# Shaping a minibinder for a NACHT C-terminal domain

The starting design is a 78-residue helical minibinder that lies along its target on its second and third helices. The target comes from a Microcoleaceae protein annotated as containing a NACHT C-terminal alpha/beta domain. All structures and binding effects here are computed, and none is an experimental measurement.

Target sequence: MGTIKPPNILTQTYPLPINIQSLADETNTSAIYQELCTLIYSLALPDTDIPTVSNFAQLKQQIINAKKQLQKPHLALILHDCKPHPPLLTCCRKIADAKLGLHILWITDEPLEAPLRGFPPSQDNLLGVIQNWLEEC

Starting binder: MSEKAEKLKKELEKRVELVKKSSAHNEELKQMGIFLELLVDVYFSEESNPDINPEKKKKEFNDYLKAYEEKKEEVEKQ

The predicted pose of the binder on its target:
Amino acid sequence: MGTIKPPNILTQTYPLPINIQSLADETNTSAIYQELCTLIYSLALPDTDIPTVSNFAQLKQQIINAKKQLQKPHLALILHDCKPHPPLLTCCRKIADAKLGLHILWITDEPLEAPLRGFPPSQDNLLGVIQNWLEEC
Amino acid sequence: MSEKAEKLKKELEKRVELVKKSSAHNEELKQMGIFLELLVDVYFSEESNPDINPEKKKKEFNDYLKAYEEKKEEVEKQ
């Protein structure tokens, strides 16, 4: 019935849940990229100094470096606790369009258009739908 | 957030901390712990309306925790 299916362990994809409440009021593109970099490194690579980035090209390099350190070709961000807003959406779409093996799932009630994927916070079988999405990465 | 939802959140956070301690040695167990923590963070966030359907939220968490405990026993027998 509504049985929760546990996520499979993926050898190719590193899943990274991120609370992005800190970005709720942030409209500066450079600050958005830096905060995403900060969150990725502080959560996934806590022993690594957090790189400074000011634009998408610099973030891209640091994503590549993070995936190398994690030994995973894919990094899957599961963003939550922030209502999407236009500057943040623009940055996230650019990341998703770059096809860098960085994938974005956004837990939000707001409708999202491809390439972004979203599920509501009240989603029935939340971990199951997340697992299905991870398998598509 | 209601007192009932807050009490449930704190109960589940305690279980997440125990899972994080018991899973540090195995990547599959660590991943399951990350997802248990995500459930608590999402289901008890302001965006999710934490007072709605707390027993259903608890059931989903407990079902996944049971899967975790079964996997942990499997790993420890290797």

On the binder's helix 2, F35, L38, L39 and V42 cover a largely nonpolar target surface that includes P17, I78, H80, I107, L126 and L127. On helix 3, K56 forms a salt bridge with target D124. Each variant adds swaps to the binder of the best design so far and is compared with it.

## 1. What does L38F/E60M do?

Binder L38 rests on target P17 and H80, while E60 touches I4 and N125 and hydrogen-bonds to the L126 backbone. Computed binding goes down sharply. F38 reaches more of the target, but binder F35 and L39 lose contacts and M60 lacks the hydrogen bond. The ring may crowd its neighbours.

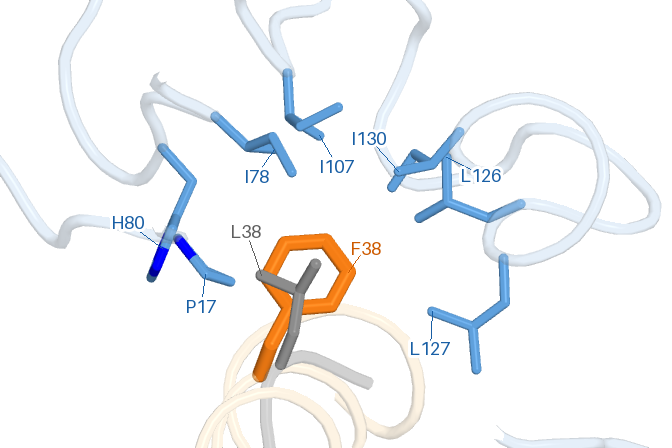
L38F beside target P17, I78, H80 and I107, with the old side chain gray, the new one orange and target residues blue. These views use one predicted model apiece and draw its polar contacts as dashes; some don't hold up in repeat predictions, and the text doesn't count them.

## 2. How does Q31L/E60L fare?

Binder Q31 lies against target I9 and P15, and E60 bonds to the L126 backbone. This is a much poorer predicted binder. L31 adds target P7 and L10, but L60 touches only M1 and the binder slides. Losing polar groups may loosen its placement.

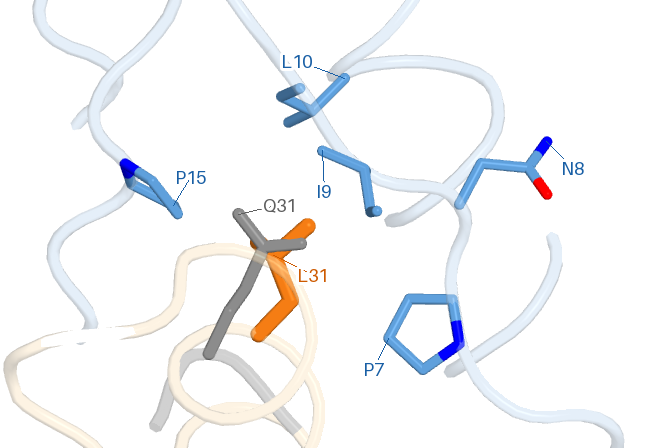
Q31L with target P7, I9, L10 and P15.

## 3. What follows from I34N/F35W/L39K?

Binder I34 touches target P17, F35 spans P7, P15, I78, L127 and L134, and L39 covers L126 and L127. Computed binding falls steeply. N34 keeps P17, but K39 only grazes L127, and V42 leaves target H80 and I107 as the binder moves. Extra bulk and charge probably suit this nonpolar patch poorly.

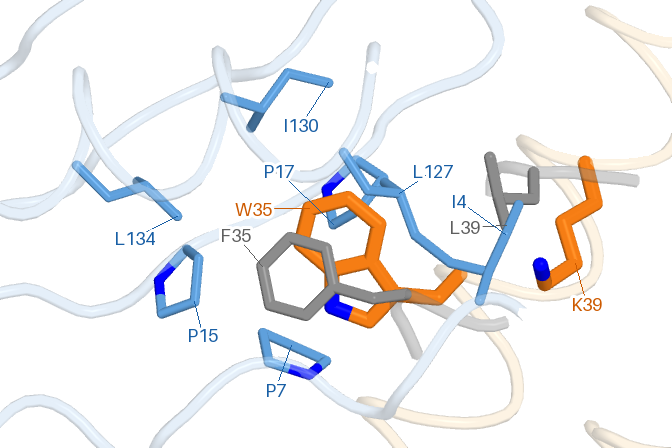
F35W and L39K with target P7, P15, L127 and L134.

## 4. What happens with F35L/P50S?

Binder F35 sits in that same patch, while loop residue P50 has no lasting target contact. Computed binding goes up, and both swaps carry forward. L35 keeps target L127 and L134, and S50 stays clear. The binder resettles, pairing E27 with target K72 and hydrogen-bonding S45 to D81. The smaller leucine may permit this seating, though the loop swap could contribute.

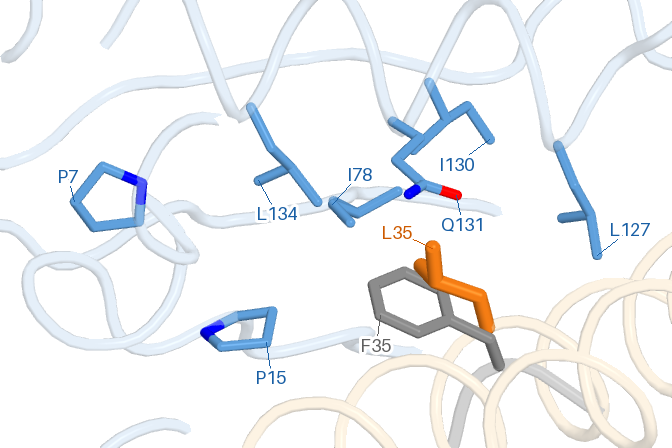
F35L with target I78, L127 and L134.

## 5. Does E60V/Y64F change anything?

Binder E60 now bonds to the target's N125 backbone, near the like-charged D124. Y64 touches L127 and hydrogen-bonds to Q131. Computed binding stays about level, so the swaps are not kept. V60 loses contact, while F64 lies against target L127 and Q131. Relief from repulsion may offset the lost hydrogen bonds.

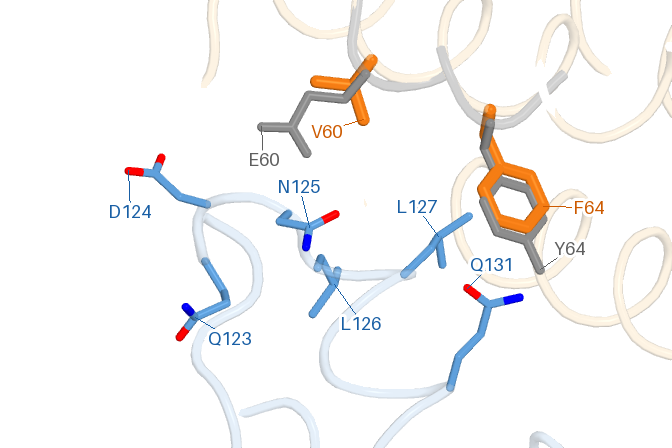
Y64F and E60V with target D124, N125, L127 and Q131.

## 6. What about D51Q/E60M?

Binder D51 makes no lasting contact, and E60 still sits near target D124. The variant is a better predicted binder and becomes the best design so far. Q51 and M60 only brush target D109 and N125, respectively, so new contacts explain little. Removing negative charges near target aspartates may help. E60M also appeared in variant 1, where its partner swap or the earlier seating may have mattered more.

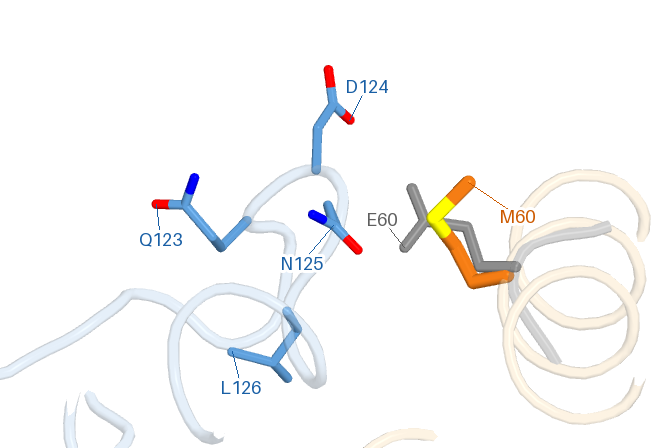
E60M with target D124, N125 and L126.

## 7. Where does L35D/D41S/I52K lead?

Binder L35 covers target L127 and L134, D41 grazes H80, and I52 rests on P121 and S122. Computed binding drops a long way. The binder shifts, S41 meets target P17, D35 only skims P7, and K52 loses contact. Charges replacing nonpolar contacts are the likely cost.

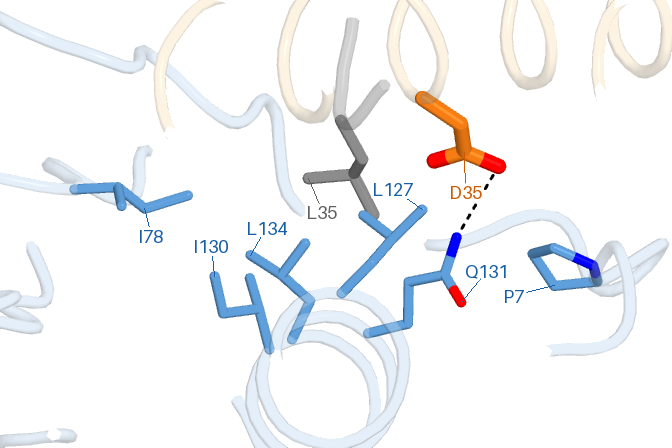
L35D with target P7, L127 and L134.

## 8. How does Y43K/P54M turn out?

Binder Y43 lightly touches target P121, and P54 has no regular partner. The result is a far poorer predicted binder. K43 bonds to the target backbone at P121 and Q123, and M54 stays clear, but binder S48 and I52 lose P121. The contacts hardly explain so large a drop, though the binder's loop may be disturbed.

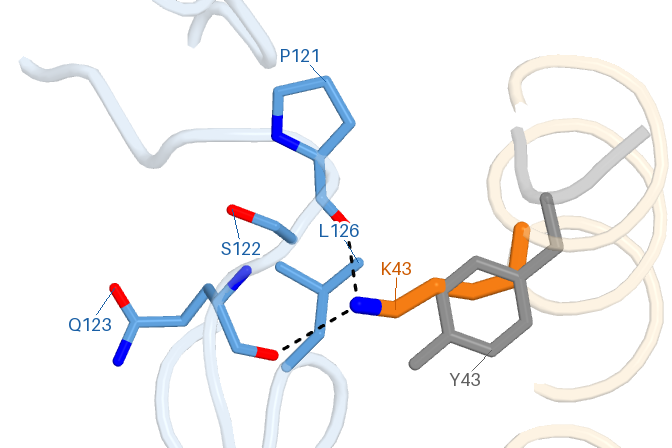
Y43K with target P121, Q123 and L126.

## 9. What comes of I34T/E47M/M60H?

Binder I34 touches target P17, E47 lies near the like-charged D81, and M60 brushes N125. Computed binding goes up, and the swaps all carry forward. T34 keeps P17, and M47 lies across target D81, C82 and K83. H60 nestles against N125 and L127, bonding to the L126 and L127 backbone, while binder Q51 gains a hydrogen bond to D109. Less repulsion and new bonds plausibly share the credit.

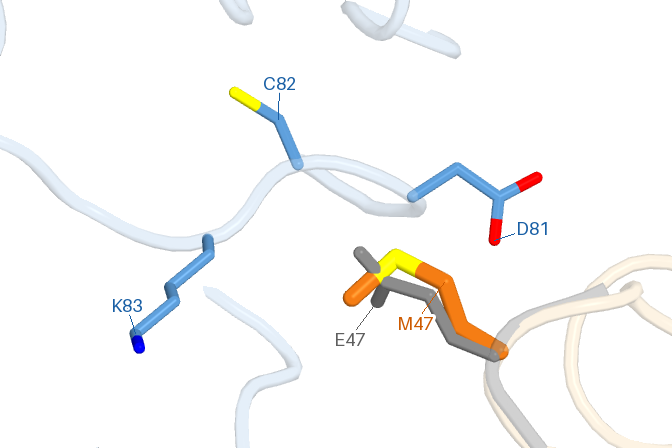
E47M with target D81, C82 and K83.

## 10. What is the effect of E27L/H60Y?

Binder E27 pairs with target K72, and H60 holds the L126 and L127 backbone. This makes a poorer predicted binder. L27 cannot form the salt bridge, Y60 bonds to target D124 instead, and the binder shifts. The new bond apparently does not repay those lost.

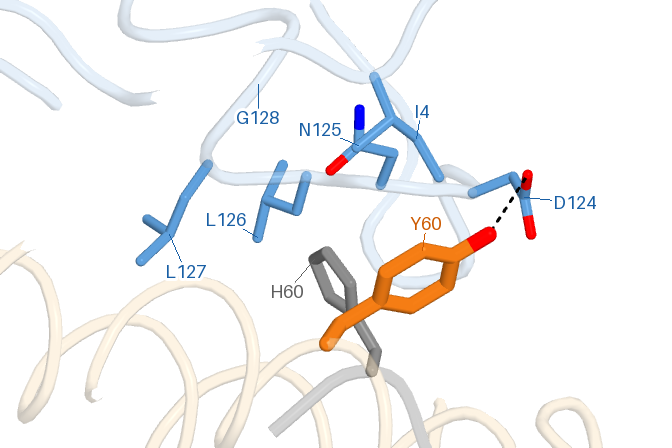
H60Y with target D124, N125, L126 and L127.

## 11. How does Q31T/H60E behave?

Binder Q31 now hydrogen-bonds to the target backbone at L10 and T13, as H60 does at L126 and L127. Computed binding goes down heavily. The binder docks differently, with T31 on target H80 and I107 and E60 bonded to Y14. The old backbone bonds probably helped fix its orientation.

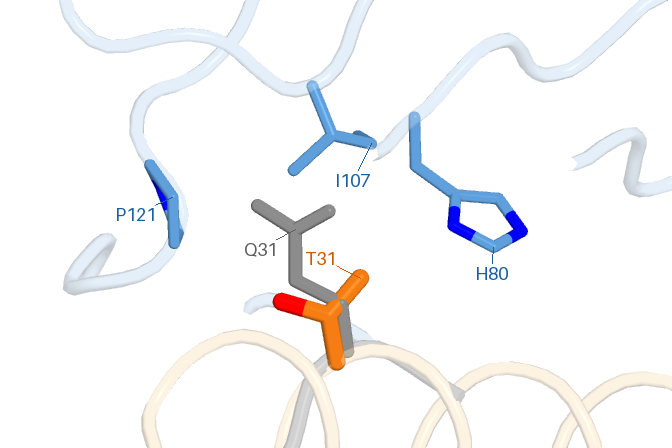
Q31T with target H80, I107 and P121, the old binder overlaid on the new pose.

## 12. What does E28S/L35K/I52V bring?

Binder E28 bonds to target N8 and touches L10, L35 meets L127, Q131 and L134, and I52 rests on P121 and S122. Computed binding plunges. No reliable placement emerges, so contacts cannot explain why. Lysine among the target's leucines is one suspect.

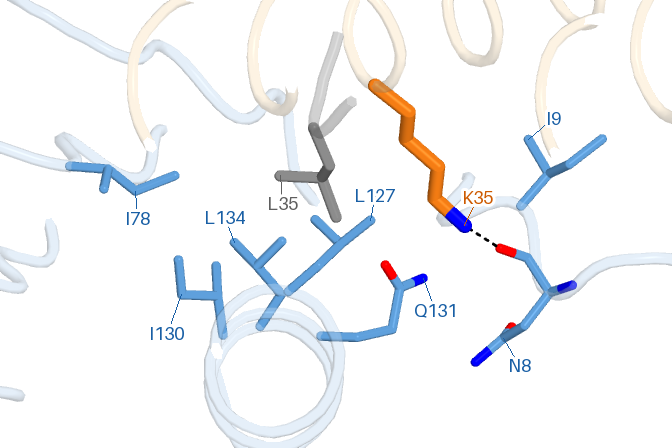
L35K with target L127, Q131 and L134.

## 13. What happens with E27Q/H60V?

Again the swaps replace binder E27, partner of target K72, and H60, partner of the L126 and L127 backbone. The variant is a much poorer predicted binder. Q27 only grazes target Y14, V60 grazes I4, and binder Q31 loses its backbone bonds. Valine was tolerated in variant 5, but here it probably forfeits what histidine added, alongside the lost salt bridge.

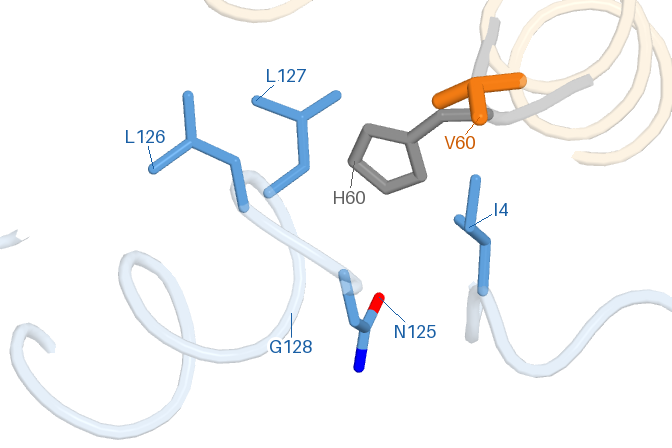
H60V with target I4, L126 and L127.

## 14. How does D41H/S45Y/Y64I fare?

Binder D41 skims target H80, S45 bonds to D81, and Y64 touches L127 and bonds to Q131. Computed binding falls drastically. The model finds no dependable placement, leaving the cause open. Tyrosine may be too large for the serine's spot.

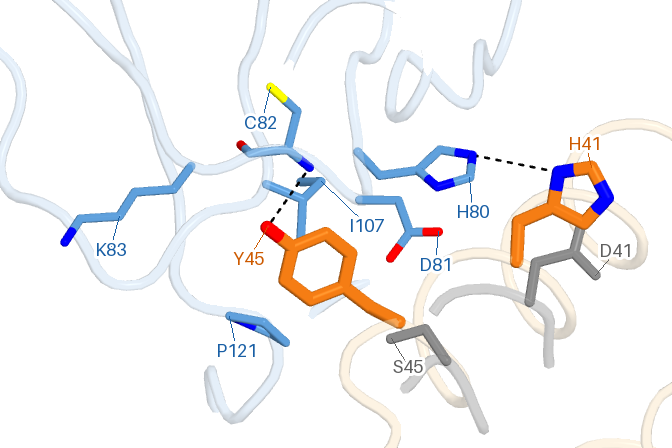
S45Y and D41H with target H80, D81 and C82.

## 15. What does Q31E/M32Q do?

Binder Q31 bonds to the target's L10 and T13 backbone, and M32 brushes Q131. Computed binding goes down. Q32 still brushes Q131, but E31 loses the backbone bonds, and the salt bridges to target K72 and D124 vanish. Glutamate has glutamine's shape but cannot donate hydrogen bonds, which likely matters here.

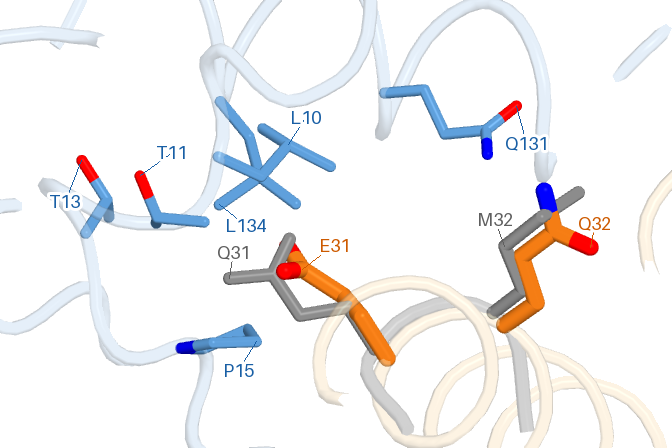
Q31E and M32Q with target L10, T13, P15 and Q131.

## 16. Where does Q51K/H60D lead?

Binder Q51 bonds to target D109, and H60 to the L126 and L127 backbone. A far poorer predicted binder results. It docks another way, and neither new residue keeps a contact. Aspartate may be too short to replace histidine and repelled by target D124.

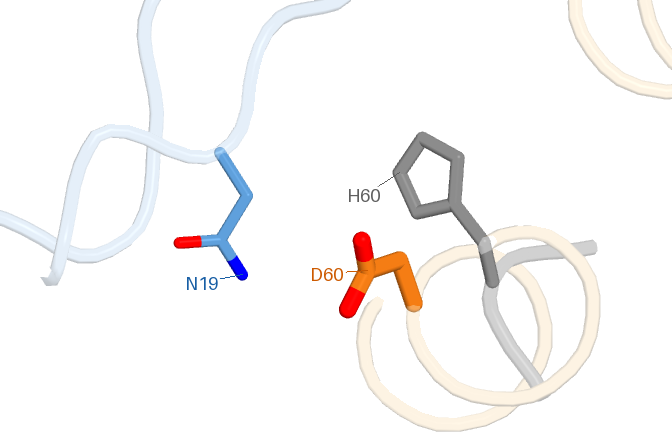
H60D with target N19, the old binder overlaid on the new pose.

## 17. What follows from Q31F/L38W/S45M?

Binder Q31 and S45 bond to the target backbone and D81, respectively, while L38 sits among P17, I78, H80 and I107. Computed binding goes down severely. With no trustworthy placement, the cause is uncertain, but lost hydrogen bonds and crowding by tryptophan are both plausible.

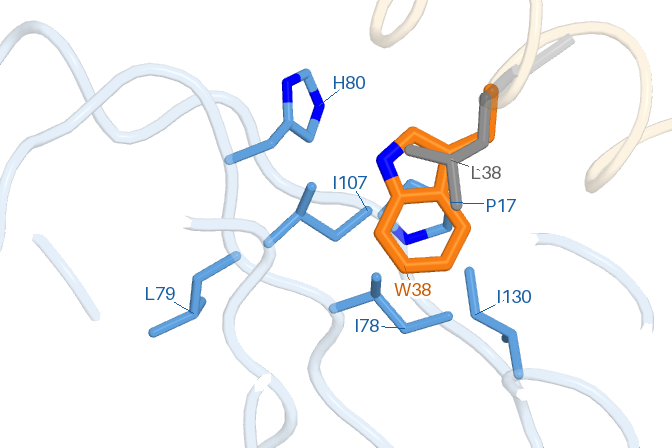
L38W with target P17, I78, H80 and I107, the variant overlaid on the earlier design's pose.

## 18. How does L38I/L39I turn out?

Binder L38 fills that same site, and L39 touches target L127. This is a much poorer predicted binder. I39 keeps L127, but I38 retains only P17 and the binder shifts. Isoleucine branches closer to the backbone, so it probably cannot match leucine's reach.

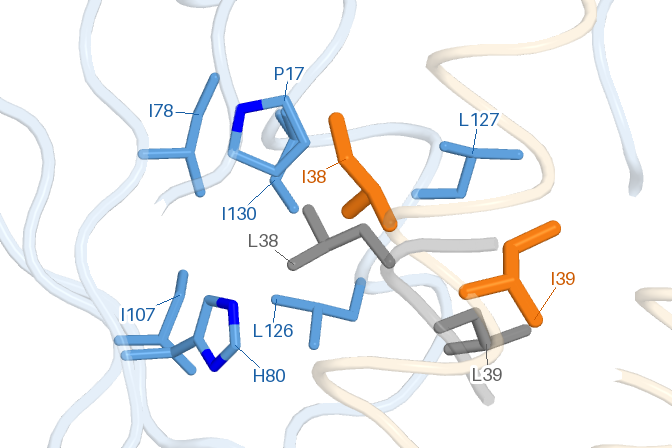
L38I and L39I with target P17, I78, H80, I107 and L127.

## 19. What about L35E/S45A?

Binder L35 meets target L127, Q131 and L134, and S45 bonds to D81. Computed binding drops sharply. E35 bonds to Q131 but leaves both leucines, A45 only grazes D81, and binder L38 slips off H80 and I107. As with aspartate and lysine, charge at position 35 seems a poor fit.

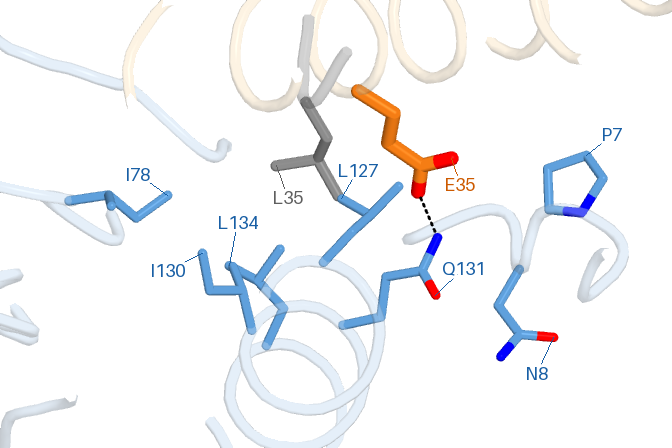
L35E with target L127, Q131 and L134.

## What this target wants

Variant 9 is the best overall. It differs from the start by I34T/F35L/E47M/P50S/D51Q/E60H and is a far better predicted binder, with a confidently modelled interface.

Final binder: MSEKAEKLKKELEKRVELVKKSSAHNEELKQMGTLLELLVDVYFSEMSNSQINPEKKKKHFNDYLKAYEEKKEEVEKQ

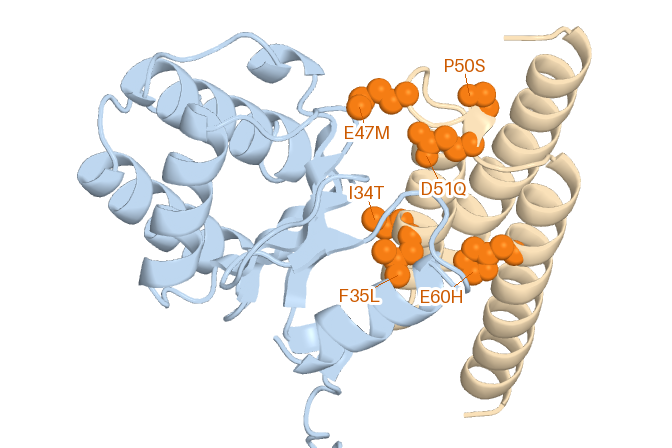
The final complex, with the target pale blue, the binder pale orange and side chains changed from the start as orange spheres.

Every variant combined swaps, so single-position preferences remain inferences. The predictions favor a nonpolar centre of moderate size on helix 2: binder L35 against target L127 and L134, L38 among P17, I78, H80 and I107, and L39 and V42 alongside. In the loop, they favor uncharged M47 and Q51 near target D81 and D109, with I52 on P121.

Around that centre, they favor well-placed polar groups. Binder Q31 and H60 hydrogen-bond to the target backbone, S45 and Y64 bond to target D81 and Q131, and E27 and K56 pair with target K72 and D124.

The predictions argue against charge at binder positions 35 and 39, aromatic rings or isoleucine at 38, acids facing the target's aspartates, and giving up the backbone bonds at 31 and 60.